Client: My target is replication protein P from Gammaproteobacteria, possibly just one domain of it. The site is a mostly helical surface with adjoining loops.

The target sequence is: MLAPERYATQPAKPISAVADHESGLVVNRLFRELKAIFPAWRNAWPTAEDEAAAKRSWTKAFISVGLTQLEQIHFGVEQCRLSGRPFMPSVGEFIQWSQPTPEMLGLPSVEQAYRQACALAHPAADRSQAHAAVFHAASETGLHLLASQPESVSRPVFDYHYGLVVKMVMRGEPLTETPRALPAKPAEPTDQDREKGAQVLDALLNKIKGKRS

My starting minibinder, 92 residues long, is: SITDRLNNFSPEQRKIIVAHEMEMLKRKLTEDYGLKEDSPLFQTIYRVFYELMSQNLQATPEEIEQLIEAIALMHGPEFEKVRPFVRRMLYR

This is the structural model for those sequences.
């Protein structure tokens, strides 16, 4: 089944808002948008040096929390535009606003979604009327887990998957399609390849761990 | 990334989520892709996901691609059959 063109079946190779940040274009555009939204912006950034320092701080914050997609930044700007506030948010507030709730996207609340998912787990459930986002999250959680385990076990797993589905909806990703990559045909690895790859893997995992502090 | 939403959960809830996700990963690798649990490829994939999830680690897209290429270097053609699945899971 092919998704309609408006569902955006593009290759799953997202461009990081920070990783595609050549000479600061994304953050510069973000700051221009914030100044247009918040008339008191000069109170936050009275000099060019203050603004430049803020841009570096916001970039560092985005990297540290993994705010990796332009769609999240665009969503955050829209929340700023709709906020009705005269003051610009702190970087922490902006990051929070860039992470949508289900209700912001027109999806059932987390509580409603969990109850619906538990109902879908019953053998007699009419799944044809299920909300697609709830059904997807329930399927990833496992209907058997929803049916057989107490809420203390099933709720965290469901809430985790529903959060992932909310991100998918925000990005416009289809809930039912599996992306496909066409790999090159590599040769069998040598012993040297195996050892080198293992060393690189260990180094990468250690590097990622070091960033957590 | 795979760990984005774990920050929203208590340490106790994260243990539950991680345990479930690692079990689902094991089932998909064995049942859908035919990997043996004791195979080097299975062990490599399992380790990467476990370390990222159990320690709530954030990997950038560049780091994710580097992890994938390291696994590809270690395991060659055997990895190519599961590469799309592994990549999708790391980018969740």

Consultant: All structures and binding effects here are computed estimates, untested by experiment. Each trial makes swaps in the binder and is compared with the parent, meaning the best design so far.

Client: The first trial is A59V, at a loop alanine that grazes target Ile208. Is it worth synthesizing for tighter binding?

Consultant: Probably not; predicted binding is unchanged. Valine rests against target Ile208, but that seems to add too little by itself.

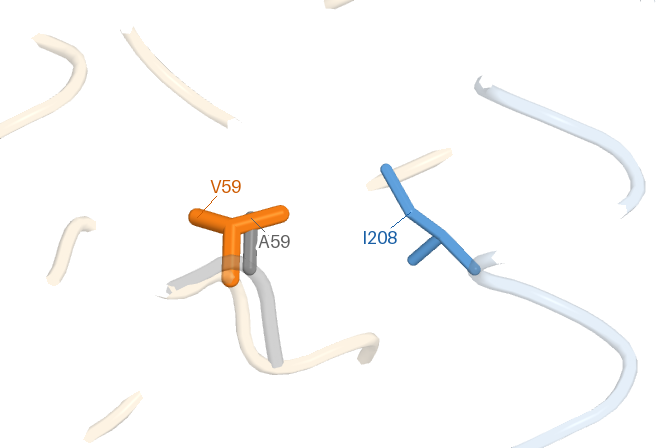
A59V beside target Ile208, with the old side chain gray, the new one orange and target residues blue. Each close-up shows one of several predicted models, with close polar atoms joined by dashes; the text goes by what most predictions agree on, which may be fewer bonds.

Client: R88D replaces a helix 5 arginine lying against target Pro179. Should it bind worse than the parent?

Consultant: Yes, it is predicted to, so the parent stays. Aspartate meets target Thr178 instead. A short acid may be poorly suited to a target loop that also carries Glu177.

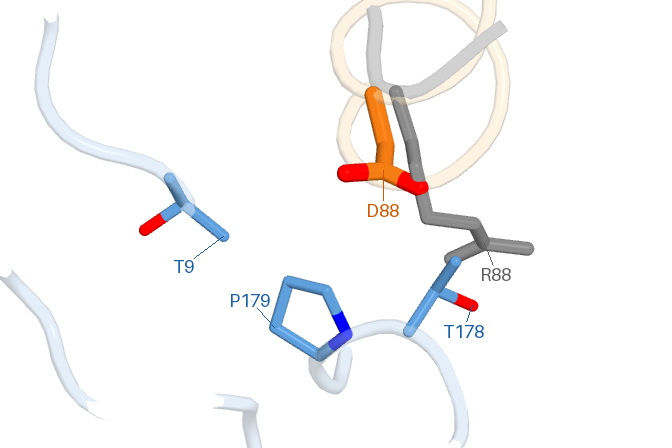
R88D with target Thr178 and Pro179.

Client: In helix 4, binder Glu63 forms salt bridges with target Lys207 and Lys211 and touches Ile208. How would you categorise E63Q?

Consultant: Affinity-neutral, as modeled. Glutamine keeps the target Ile208 contact and loses both bridges, suggesting that they contribute little overall.

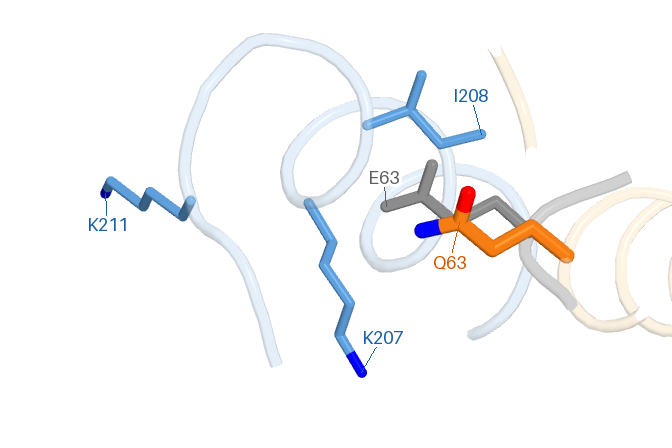
E63Q with target Lys207, Ile208 and Lys211.

Client: Next come R5S, Q13V and R47K, in helices 1, 2 and 3. The old residues respectively touch target Tyr160 and Gly163, touch Pro156, and pair with Asp202. Is this a better binder?

Consultant: No, it is predicted to be on par. Serine still reaches target Tyr160, valine Pro156 and lysine Asp202. Those preserved contacts may explain the tie, though opposing effects could cancel.

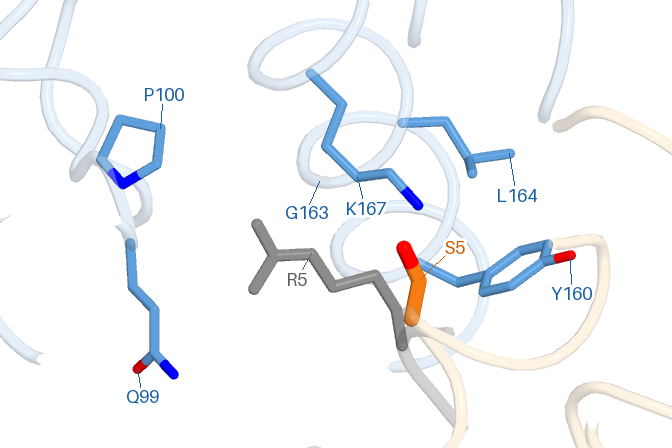
R5S with target Tyr160, Gly163, Leu164 and Lys167.

Client: Binder Arg27, in helix 2, has no lasting target contact. Would R27Q strengthen the grip?

Consultant: No, computed binding stays roughly where it was. Glutamine finds no partner either, which probably explains why.

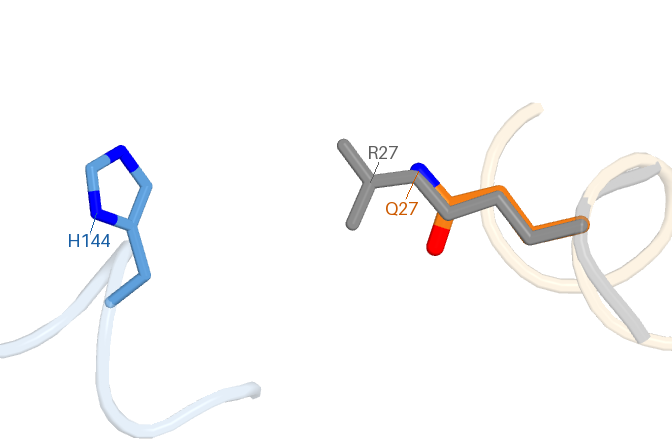
R27Q with target His144.

Client: D4N changes a helix 1 aspartate paired with target Lys167. With it come N56L and Q58R, at loop residues that brush target Arg212, and Val65 and Ile208, respectively. Harmful or helpful?

Consultant: Neither, by prediction. Asparagine gives up the salt bridge, leucine makes no stable contact, and arginine hydrogen-bonds to the backbone of target Ser64. Losses and gains may balance.

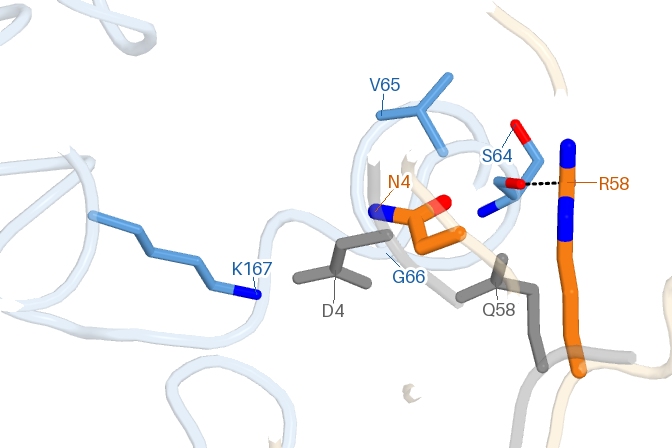
Q58R and D4N with target Ser64, Val65, Gly66 and Lys167.

Client: Binder Gln55, in helix 3, leans on target Lys209 and makes a backbone hydrogen bond to Arg212. Is Q55E worth making?

Consultant: Probably not; modeled binding looks the same. Glutamate forms salt bridges with both target residues, but the cost of shedding water may offset them.

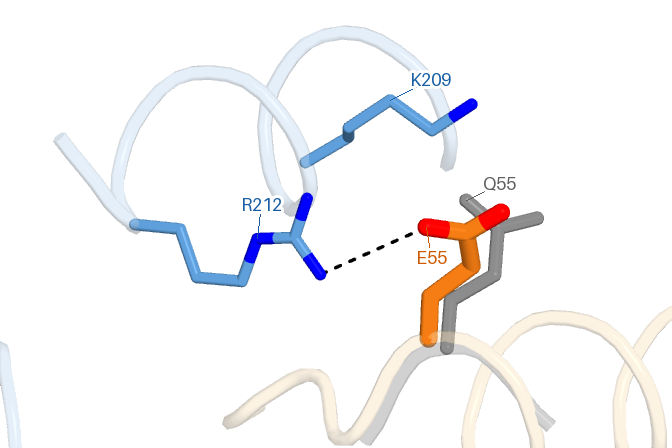
Q55E with target Lys209 and Arg212.

Client: R5E reverses the charge of the helix 1 arginine resting on target Tyr160 and Gly163. Should I expect worse binding?

Consultant: No, it is predicted to bind better and becomes the parent. Glutamate keeps those contacts, adds target Leu164 and forms a salt bridge with Lys167. An acid probably suits that lysine better than arginine does, and offers a pairing the earlier serine cannot.

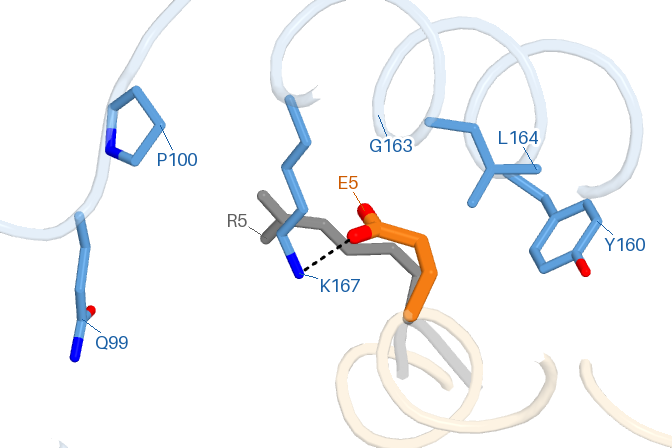
R5E with target Tyr160, Gly163, Leu164 and Lys167.

Client: Now take Q13M in helix 2 with R47E and L52E in helix 3. The old residues meet target Pro156, Asp202 and Ile208, respectively. Enhancing, reducing or neutral?

Consultant: Strongly affinity-reducing in the prediction, so these swaps are dropped. The binder cannot be placed reliably, leaving no contacts to interpret. An acid facing target Asp202 could be repelled, and another against nonpolar Ile208 could be costly, but no single swap can be blamed.

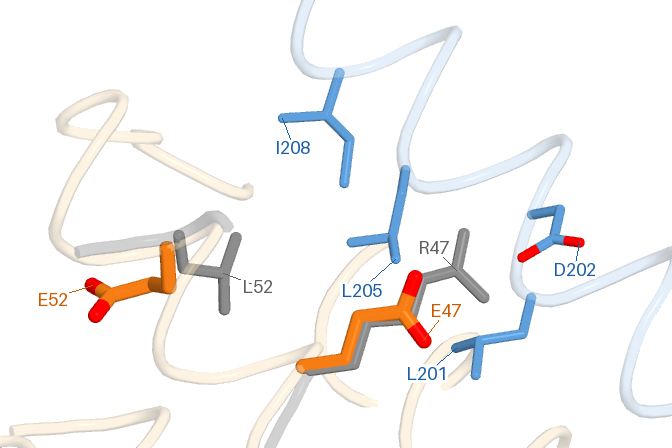
R47E and L52E with target Leu201, Asp202, Leu205 and Ile208.

Client: Binder Ile16, in helix 2, sits against target Val153. Is the I16S version better than the parent?

Consultant: No, it is predicted to be a far poorer binder. Serine loses that contact, and binder His20 stops packing against target Thr141. This patch probably needs nonpolar bulk that a small polar side chain cannot supply.

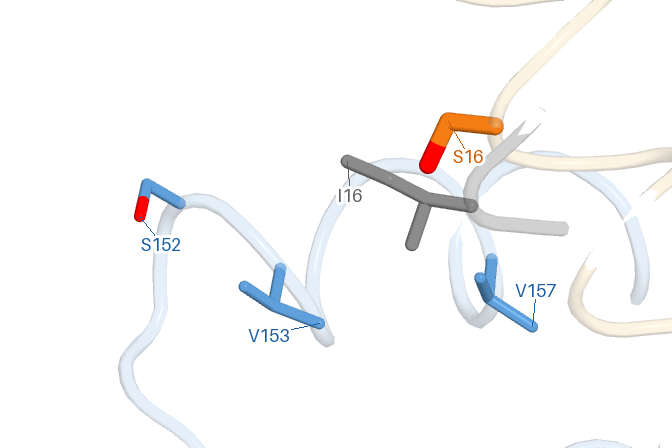
I16S with target Ser152, Val153 and Val157.

Client: Q13G removes the helix 2 side chain touching target Pro156. Would that tighten the grip?

Consultant: No, expected binding is about level. Glycine loses the contact and the binder shifts: its Glu5 loses packing, while its Glu31 and Asp32 reach target His144, Gly142 and Leu143. These contacts may compensate. The parent stays.

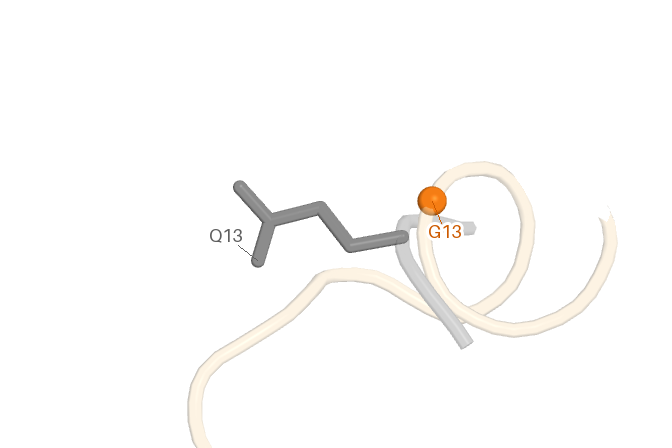
Q13G, with the old binder laid onto the new pose.

Client: In the current parent, helix 1 Asp4 only skims target Lys167. Does D4S hurt or help?

Consultant: It helps, the predictions say, and is carried forward. Serine lightly touches target Val65, Gly66 and Lys167, while binder Phe9 and Pro61 settle against target Pro156 and Thr68. Serine's own contacts explain little; perhaps an acid here is unfavorable once binder Glu5 sits next door.

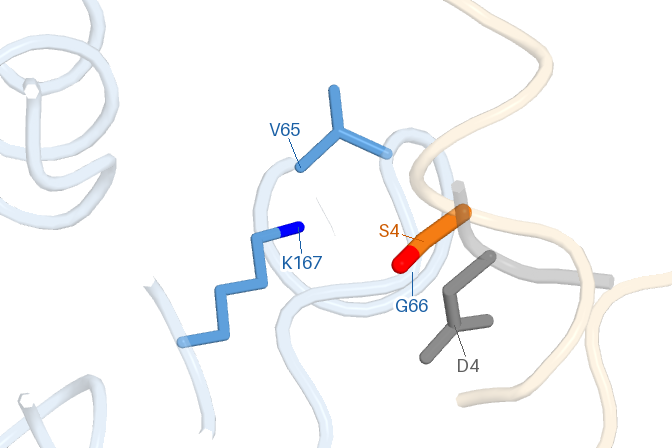
D4S with target Val65, Gly66 and Lys167.

Client: A19K changes a helix 2 alanine with no regular target partner. Does it merit synthesis?

Consultant: Probably not; predicted affinity hardly moves. Lysine also fails to engage the target, so the position likely lies outside the interface.

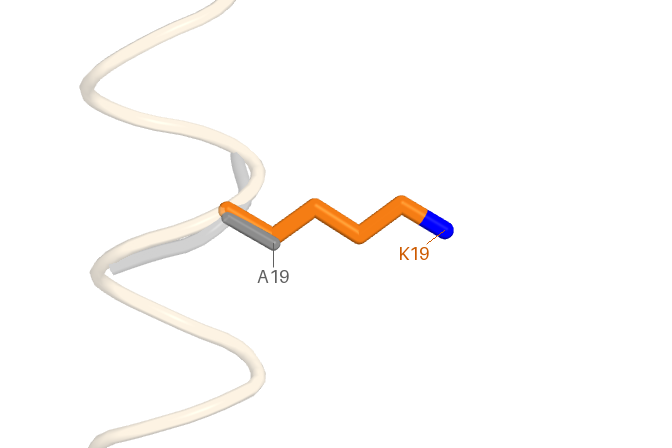
A19K on the binder.

Client: S54T, A59V and Q66E come together. Binder Ser54 in helix 3 has no steady partner, loop Ala59 grazes target Thr68 and Ile208, and binder Gln66 in helix 4 lies on target Leu204. Should this variant bind worse?

Consultant: No, it is expected to bind better and becomes the parent. Threonine remains unengaged, valine packs against target Ile208, and glutamate stays on Leu204. Binder Gln58 also gains contact with target Val65. Snugger loop packing may contribute, but A59V alone is neutral in the starting design, so the credit belongs to the set.

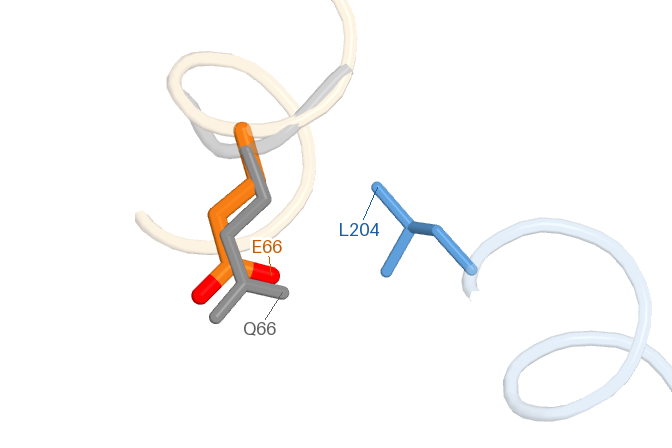
Q66E with target Leu204.

Client: Binder Ser4, in helix 1, now rests on target Gly66. Which category fits S4A?

Consultant: Affinity-neutral by prediction, so serine stays. Alanine keeps the same contact, suggesting that the hydroxyl is dispensable.

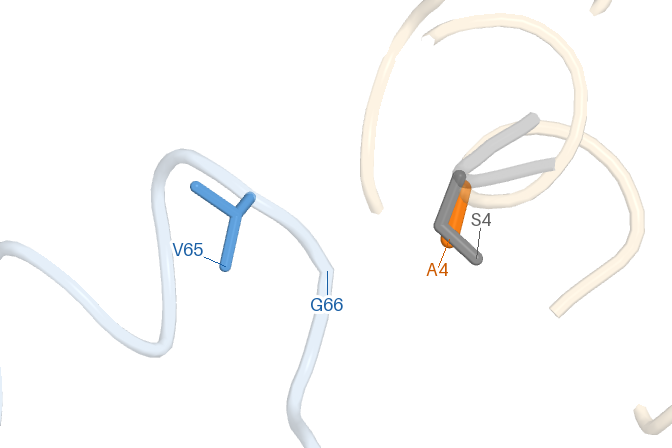
S4A with target Val65 and Gly66.

Client: Q58Y replaces the loop glutamine nestled against target Val65 and Gly66. Is it the better binder?

Consultant: No, it is modeled as poorer. Tyrosine touches target Gly66 and Thr68 but leaves Val65. Binder Ser4 loses target Gly66, and binder Arg88 loses its hydrogen bond to the backbone of target Leu175. The bulky ring may disturb the fit nearby.

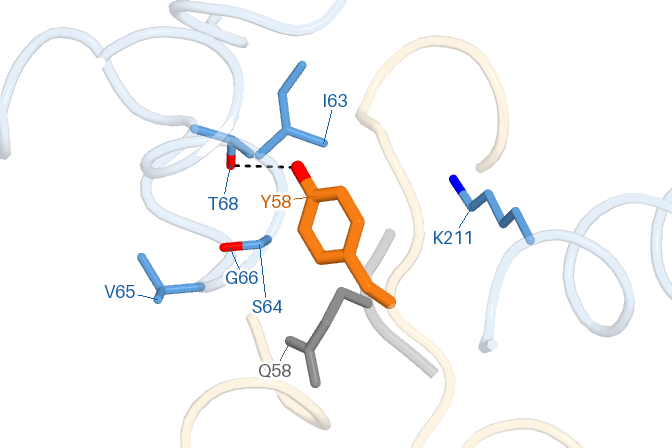
Q58Y with target Val65, Gly66 and Thr68.

Client: Which design comes out best?

Consultant: The one carrying D4S, R5E, S54T, A59V and Q66E, which is predicted to bind far better than the start.

Its sequence is: SITSELNNFSPEQRKIIVAHEMEMLKRKLTEDYGLKEDSPLFQTIYRVFYELMTQNLQVTPEEIEELIEAIALMHGPEFEKVRPFVRRMLYR

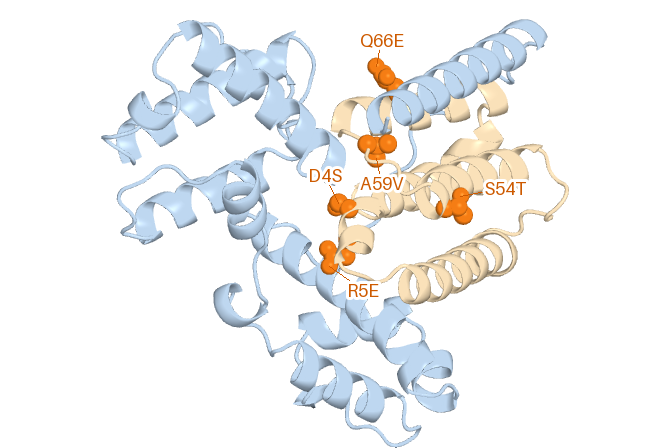
The final complex, with the target pale blue, the binder pale orange and side chains that differ from the start as orange spheres.

Client: What does this target want from a binder?

Consultant: The predictions favor nonpolar packing on two helical surfaces. Binder Leu6, Phe9, Ile16 and Ile17 cover target Val153, Pro156 and Tyr160. Binder Val48, Leu57, Val59, Leu67 and Met74 line the target helix bearing Leu201, Leu204 and Ile208. Ile16 has the clearest support; most others are inferred from contacts alone.

Around those surfaces, they favor an acid at binder position 5 facing target Lys167, a small uncharged residue at 4 alongside it, and arginine over aspartate at 88. Salt bridges from binder positions 55 and 63 appear optional. They argue against a small polar residue at 16, tyrosine at 58, and the combination of acids at 47 and 52 with methionine at 13.